Researcher: What surface does this minibinder cover on its target, protein phosphatase methylesterase 1 from Neoptera?

Target: MSHIGKFGLLGGNFKKPPQRKTRLNRSYEELSPISWRNYFEHKRVVDLDGNKFTTYSLGNVESVLIVLLHGGGFNALTWSLFAKHLVKQCECQVLAIDLRGHGNSFTIDDTDLSMATFTNDVISLLRKLYPDKMPSIVLMGHSLGGAIAVNVASMAESDLPIIGLVVIDVVEGSAMESLASMQSFLRSRPKSFKSLKDAISWGMGNGHIKNEESARVSIPGQIKNVTTGKLGTDEIEDPLINTQELTEPIDQTQYSSIDSIKEDEEEFGPSSFSIEKPLGNYTWRIDLCKTEKHWPGWFQGLSKKFLSIHAQKLLLLANIDRMDKDLTVGQMQGKFEMQVLARVGHAVQEDDPDKVASILSNFLVRNKFTNPTSEFVRILPGC

Starting binder: SVLDELKAMGLSEEEFQFAEEILDFLLANGLFVDDDEDDEGRITRKEFIEYIRRFRDYWRRQQ

Co-folded model of the target and the binder:
Amino acid sequence: MSHIGKFGLLGGNFKKPPQRKTRLNRSYEELSPISWRNYFEHKRVVDLDGNKFTTYSLGNVESVLIVLLHGGGFNALTWSLFAKHLVKQCECQVLAIDLRGHGNSFTIDDTDLSMATFTNDVISLLRKLYPDKMPSIVLMGHSLGGAIAVNVASMAESDLPIIGLVVIDVVEGSAMESLASMQSFLRSRPKSFKSLKDAISWGMGNGHIKNEESARVSIPGQIKNVTTGKLGTDEIEDPLINTQELTEPIDQTQYSSIDSIKEDEEEFGPSSFSIEKPLGNYTWRIDLCKTEKHWPGWFQGLSKKFLSIHAQKLLLLANIDRMDKDLTVGQMQGKFEMQVLARVGHAVQEDDPDKVASILSNFLVRNKFTNPTSEFVRILPGC
Amino acid sequence: SVLDELKAMGLSEEEFQFAEEILDFLLANGLFVDDDEDDEGRITRKEFIEYIRRFRDYWRRQQ
Repeated sequence: MSHIGKFGLLGGNFKKPPQRKTRLNRSYEELSPISWRNYFEHKRVVDLDGNKFTTYSLGNVESVLIVLLHGGGFNALTWSLFAKHLVKQCECQVLAIDLRGHGNSFTIDDTDLSMATFTNDVISLLRKLYPDKMPSIVLMGHSLGGAIAVNVASMAESDLPIIGLVVIDVVEGSAMESLASMQSFLRSRPKSFKSLKDAISWGMGNGHIKNEESARVSIPGQIKNVTTGKLGTDEIEDPLINTQELTEPIDQTQYSSIDSIKEDEEEFGPSSFSIEKPLGNYTWRIDLCKTEKHWPGWFQGLSKKFLSIHAQKLLLLANIDRMDKDLTVGQMQGKFEMQVLARVGHAVQEDDPDKVASILSNFLVRNKFTNPTSEFVRILPGC
Repeated sequence: SVLDELKAMGLSEEEFQFAEEILDFLLANGLFVDDDEDDEGRITRKEFIEYIRRFRDYWRRQQ
């Protein structure tokens, strides 16, 4: 039982955001899904001996490569707004990866979510994509993806040209402490959604993603159609299905309760019939509850591994209370830069993508990994 | 003399208290040397004071 606050800043009071129920209003019609094509130039499926990984890329292929690794239950499109902002500010390219069991990546064994397997997947993917001349690499990861980035660097720093390491909102001490509550959180989520709009509305109303535009592009990649098995992002690209589902009128409240709807809704639905919610049209792409056996192995030893890596390091936090004593000592020794972002939740890169892009572009330019563009926005370094 | 340097920094009461808590933590764990240099990977006085200055400047920007 340690009090991380003894060494931390009095940060924001982000502990649990207020629940905001989005009701029928004009903004609901603007919660239509957004295609990845607005943010990335290329989508590729890479086959590693039958394991198929989807990647998204953007930027200058002659420049430093930012490898983007999402958190558990997210997908590569979590990086969409960030990536677009980043390439405007400095010369770089991004590769956003749908990890094993996530998004549009489908492997022979989507249940093997050990850190060793994630690490090998990323290393193998990079070697497959860049067999001749691999660009200098900055690994950047959110939550679980941050832990993966640390482990990739730890294993392959002598083999691969890894010059930078960026970790978002994961620290060993607080991650290990939060595991007990993670099952409860995952079980409290809806089991299904009736539409892509309903899933987007729920994600915003519960504070999981505070940025509307980001939620509209990334949340469809977290859910799949129960009937077809098709990921929500793939449905957006299908003109027949996309057109019909996205234009249907609105009732965001259907998700959490059974409400009467429509023209013949002069009568209100009887309250006594809601013993069990019916399965909707969409469910989660991955059942994270079933991955619980892997969770300790994702984060155990993370702080020491992070500090042992020689690449230039950046840690982004939504709350200073996530720091532990090993990281505090390493920070004092100048082993990494830390930035705390105000008014963001755990999905830092989605909630304030412009600020994250400015922080990263400044990190890259200060370390001489790349050159700024005319749109570069200078900010002061972190602590 | 590390306390003398802290007092000279113009810290608020809250900032000074945090600095003392950090120093107490370092001392309790054998991680501090009250010298400007150390080959052993401990936190030197110079490193500690520079860190507290960075922390103060960063924290005040967040206010």

Modeller: It covers a target helix bearing K325, V329, Q331, M332 and Q333, along with strand residue V340 and the tail from L380 to C383. All structures and outcomes here are computed by comparing predicted interfaces, and none is measured. Each variant builds on the incumbent, the best design so far.

Researcher: In binder helix 3, R61 touches target L380 and hydrogen bonds to the P381 backbone. What does R61A do?

Modeller: Predicted affinity decreases. Alanine keeps the L380 contact but loses the bond. The pose shifts, gaining contacts with target H3 and K6 while losing K325 packing and a Q331 hydrogen bond, so the cost may extend beyond this position.

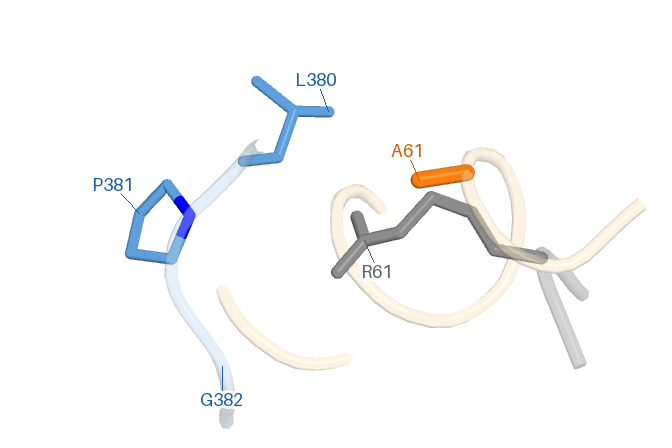
R61A near target L380, P381 and G382, with the old side chain gray, the new one orange and target residues blue. In every panel, a dashed line is a polar contact in that particular model; the text follows the consensus of the predictions, so the two can differ.

Researcher: F25 in helix 2 rests against target K325, and R54 in helix 3 bonds to the target's Q331 backbone. What about F25W with R54I?

Modeller: The predicted effect is negative. In a shifted pose, W25 still meets K325 and I54 touches target C383. Isoleucine's side chain cannot hydrogen bond, a plausible cause, though neither substitution is isolated.

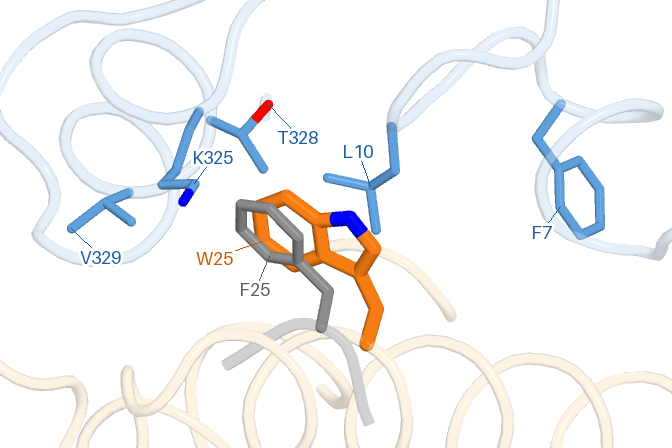
F25W near target F7, K325, T328 and V329.

Researcher: Y58 in helix 3 bonds to the target's V340 backbone and lies against G382 and C383. How does Y58M fare?

Modeller: Predicted affinity decreases. The binder shifts, and methionine retains only C383, probably because it lacks tyrosine's broad ring and hydroxyl.

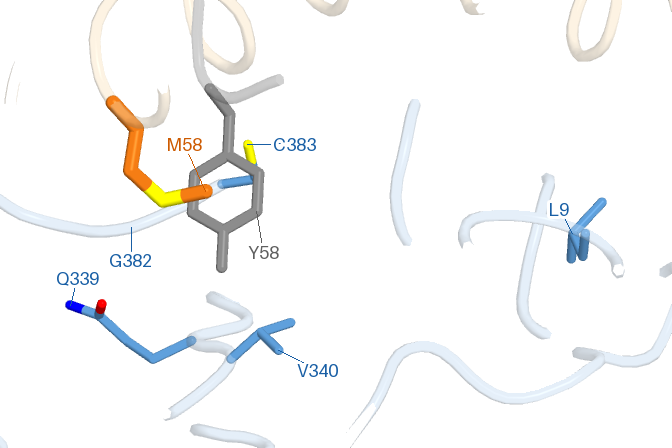
Y58M near target V340, G382 and C383.

Researcher: Suppose F25W, beside target K325, comes with I43V and E47Q? Loop residue I43 contacts target V329, M332 and Q333, while E47 in helix 3 grazes M332.

Modeller: Predicted affinity increases, making this the incumbent. W25 spans target K325 and T328, V43 keeps M332, and Q47 meets Q333. The backbones of binder D39 and R42 also bond to Q333, although binder Y51 loses its bond to Q331. A better fit around Q333 may explain the gain, but no single substitution can claim it.

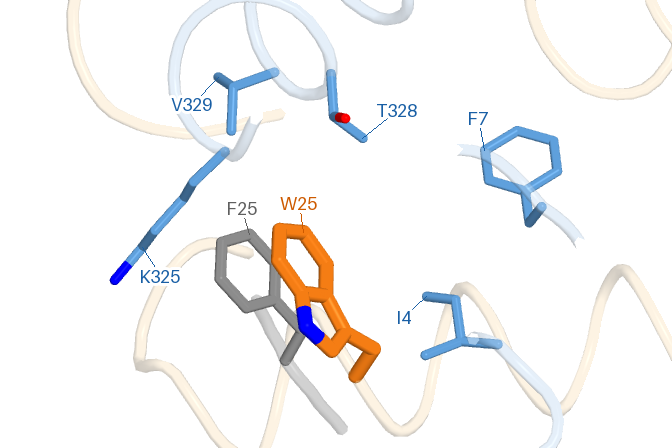
F25W beside target I4, F7, K325, T328 and V329.

Researcher: V43 now touches target M332, Y58 touches G382 and C383, and R61 holds L380 and P381. What of V43D, Y58F and R61L together?

Modeller: Predicted affinity decreases sharply. No reliable pose emerges, so the new contacts are unknown. Placing a charge against methionine while removing two hydrogen-bonding side chains could be responsible.

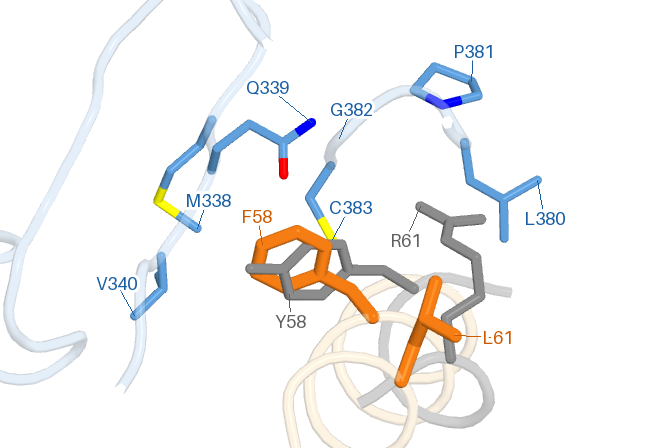
Y58F and R61L near target V340 and L380 to C383.

Researcher: F18 in helix 2 and F55 in helix 3 both contact target F7, and R54 bonds to Q331. What follows from F18Y, R54H and F55V?

Modeller: The predicted effect is negative. The binder sits differently: Y18 has no stable partner, H54 meets target C383 and V55 meets target I320. Losing the aromatic packing and the backbone bond may both contribute.

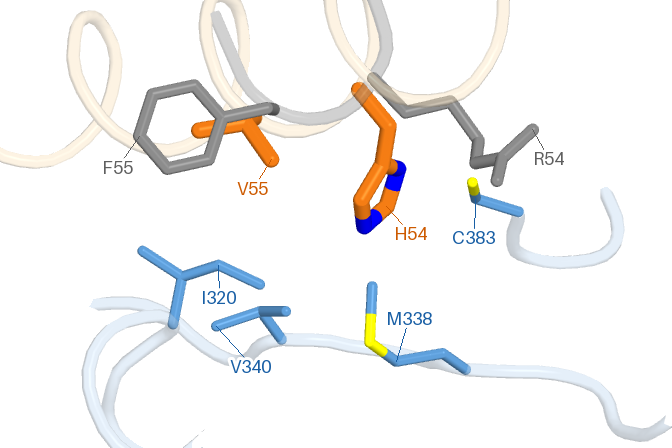
R54H and F55V near target I320 and C383, with the old binder laid onto the new pose.

Researcher: And L31A, R61G and Q62F? Loop residue L31 touches target K325 and V329, R61 holds L380 and P381, and Q62 in helix 3 has no regular partner.

Modeller: Predicted affinity is about unchanged, and the incumbent stays. A31 and G61 only skim V329 and L380, respectively. F62 reaches target K15 and binder N29 engages K325, perhaps offsetting those losses.

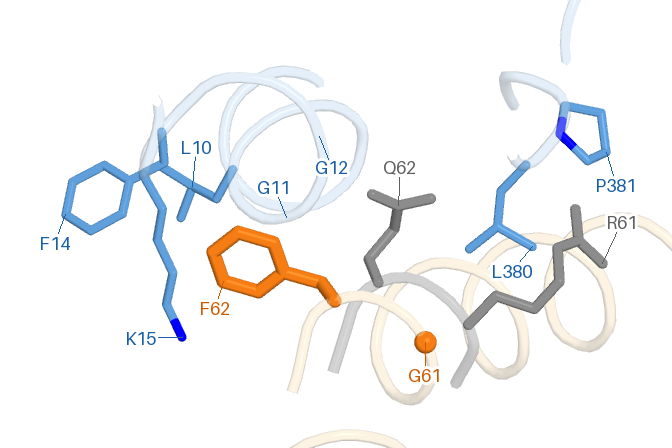
R61G and Q62F near target K15, L380 and P381.

Researcher: R61 still contacts target L380 and bonds to P381. What does R61A alone do in this incumbent?

Modeller: Here predicted affinity increases, and the substitution is kept. Alanine loses the bond and scarcely reaches L380, so the contacts do not explain the gain. Since it is unfavorable in the starting binder, its effect seems to depend on the surrounding interface.

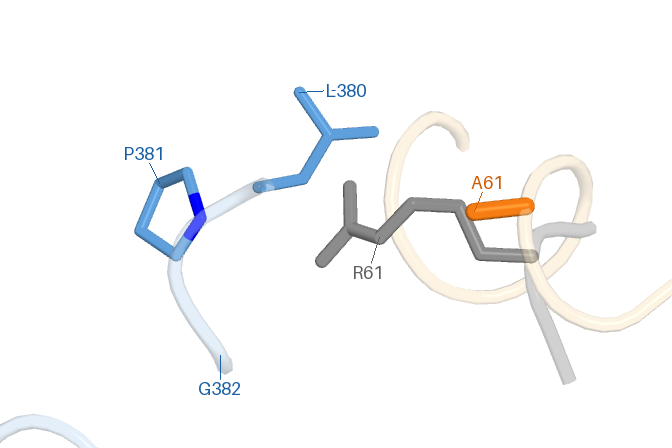
R61A beside target L380, P381 and G382.

Researcher: L26 in helix 2 sits against target M332, and L31 against K325 and V329. What happens with L26Q and L31Q?

Modeller: The predicted effect is strongly negative. Q26 still touches M332 and Q31 touches V329, but the pose moves. Binder F18 leaves target F7, and a backbone bond to target Q333 passes from D39 to G41. Two polar amides probably cover this hydrophobic patch less well than leucines.

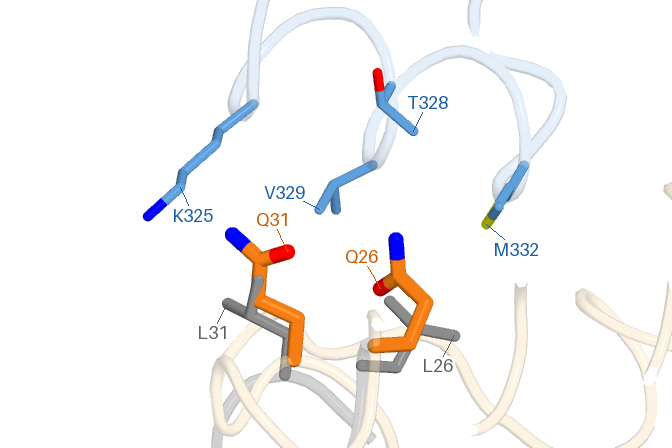
L26Q and L31Q near target K325, V329 and M332.

Researcher: I22, also in helix 2, shares target M332 with L26. How about I22R with L26F?

Modeller: There is a large decrease in predicted affinity. Both still meet M332 in a shifted pose, and F26 adds target T328 and V329. More contact need not mean a better fit: the charge, the bulkier ring or both may be poorly accommodated.

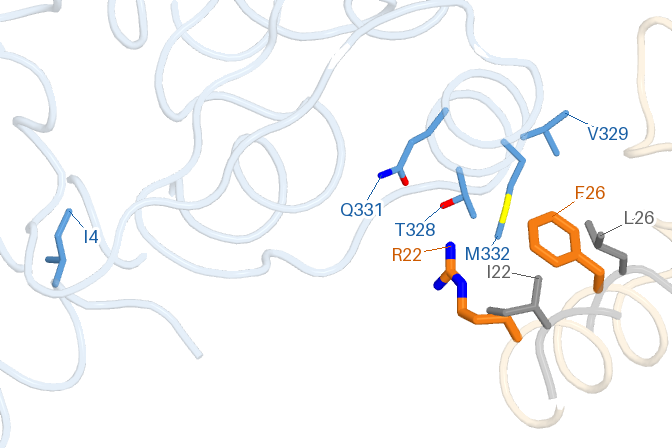
I22R and L26F near target T328, V329 and M332.

Researcher: Loop residue G41 brushes target V329 and Q333, R54 bonds to Q331, and Y58 covers G382 and C383. What do G41M, R54M and Y58K give?

Modeller: Predicted affinity decreases. M41 remains peripheral, M54 and binder Y51 touch target C383, and K58 bonds to target Q339 and the L380 backbone. These bonds apparently fail to make up for the lost arginine and tyrosine interactions, though the substitutions cannot be separated.

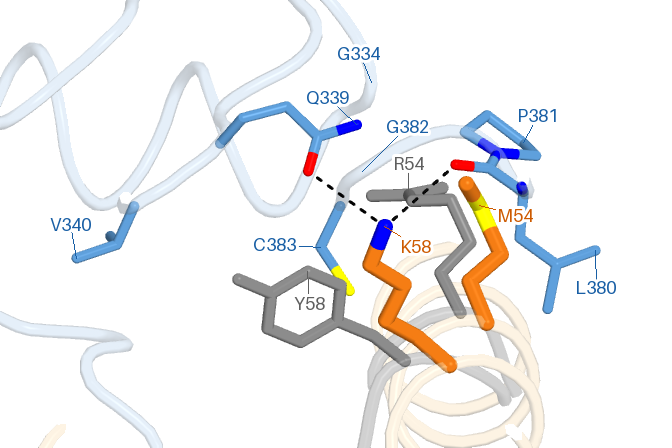
R54M and Y58K near target Q339, L380 and C383.

Researcher: With I22 against target M332 and G41 just reaching V329 and Q333, what do I22Q and G41I give?

Modeller: The predicted effect is positive, and both are carried forward. Q22 keeps M332, I41 remains at the margin, and binder W25 gains target V329. That added packing may help, but which substitution brings it about is unclear.

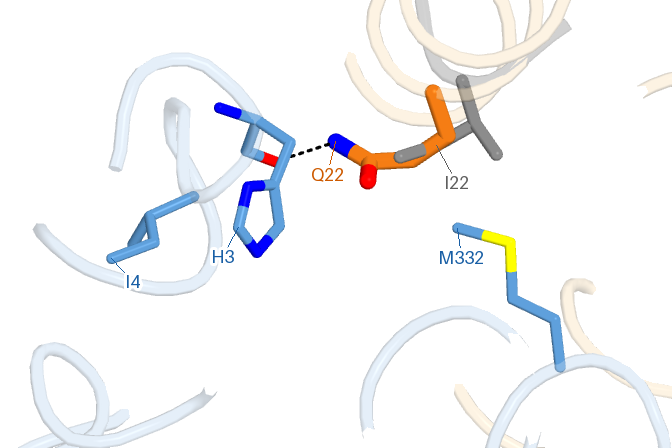
I22Q near target H3, I4 and M332.

Researcher: D24 in helix 2 has no consistent target contact. Does D24E matter?

Modeller: The predicted effect is roughly neutral, so it is not kept. Glutamate also finds no partner, which probably explains the result.

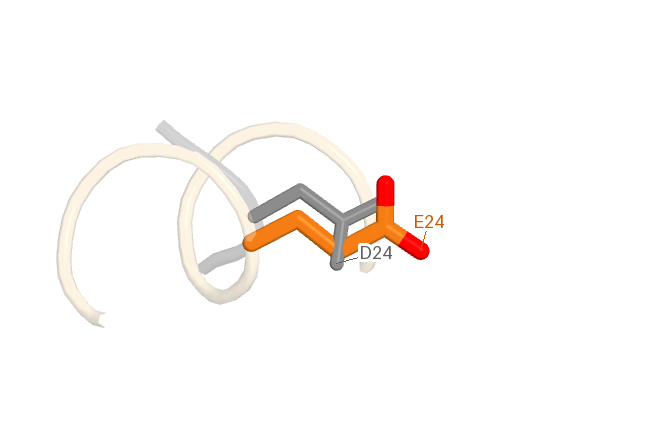
D24E, with no target residue close enough to draw.

Researcher: E5 in helix 1 lacks a stable contact, whereas W59 in helix 3 touches target L10. What about E5A with W59H?

Modeller: Predicted affinity hardly moves, and the incumbent stands. Neither new residue holds a target contact. Binder A61 settles against target L380 while Y58 loses its bond to target V340, so gains and losses may balance.

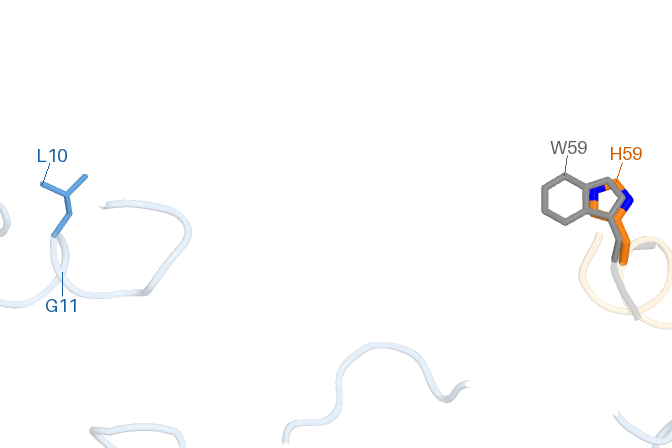
W59H near target L10 and G11.

Researcher: What if W59H, at that L10 contact, is paired with F32Y, at a loop position with no regular target partner?

Modeller: The predicted effect is again about neutral, and neither is kept. Neither Y32 nor H59 engages the target steadily, suggesting that the L10 contact contributes little.

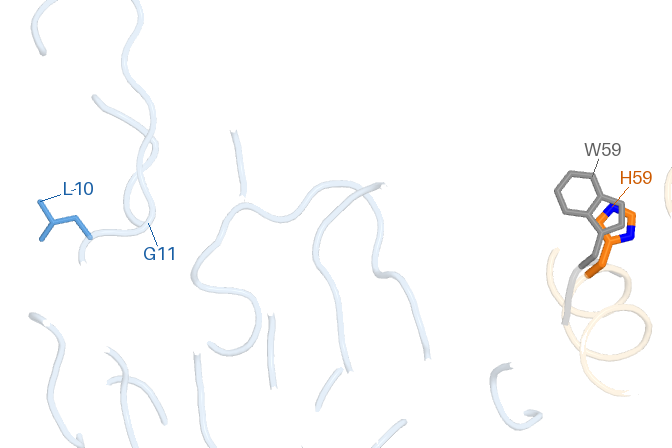
W59H beside target L10 and G11.

Researcher: E20 in helix 2 makes no lasting target contact. What does E20Q do?

Modeller: Predicted affinity stays about level, so E20 remains. Glutamine finds no partner either, and the charge here seems unimportant to the interface.

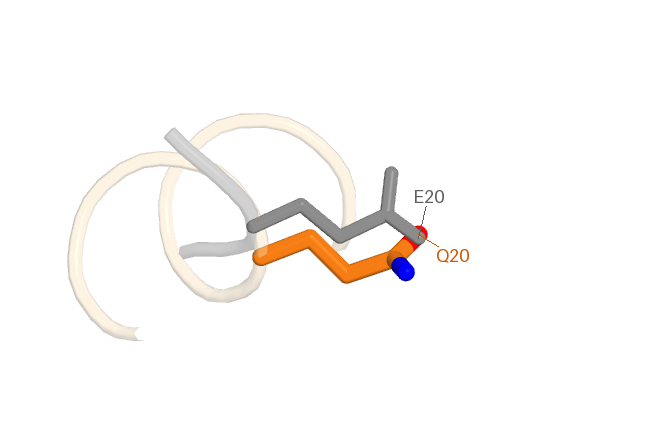
E20Q, with no target residue near enough to show.

Researcher: Which design is best overall?

Modeller: The one carrying I22Q, F25W, G41I, I43V, E47Q and R61A. Its predicted affinity is far above the starting binder's, and its interface is modelled with confidence.

Final binder: SVLDELKAMGLSEEEFQFAEEQLDWLLANGLFVDDDEDDEIRVTRKQFIEYIRRFRDYWRAQQ

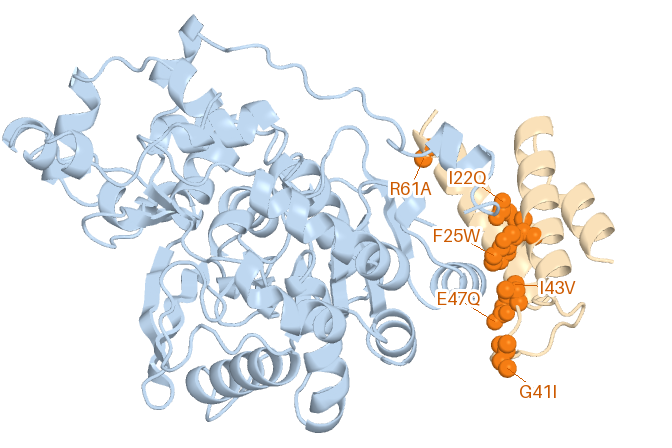
The final complex, with the target pale blue, the binder pale orange and side chains that differ from the start as orange spheres.

Researcher: What does this target want from a binder?

Modeller: The predictions favor uncharged side chains around target M332, supplied by binder Q22, L26, V43 and Y51, and a broad ring at binder position 25 across target K325, T328 and V329. Target Q333 is met by binder Q47 and the backbones of D39 and R42. Binder F18 and F55 provide aromatic packing against target F7, R54 bonds to the target's Q331 backbone, and Y58 bridges V340 and the tail. Most of these preferences are inferred from combined substitutions, although tyrosine's advantage over methionine at 58 is seen on its own.

Alanine at binder position 61 is favored only in the remodelled interface, and the substitutions at 5, 20, 24, 32 and 59 matter little. The predictions disfavor variants that replace R54 or Y58, and most strongly those that put charge at 22 or 43 or give up the leucine at 26.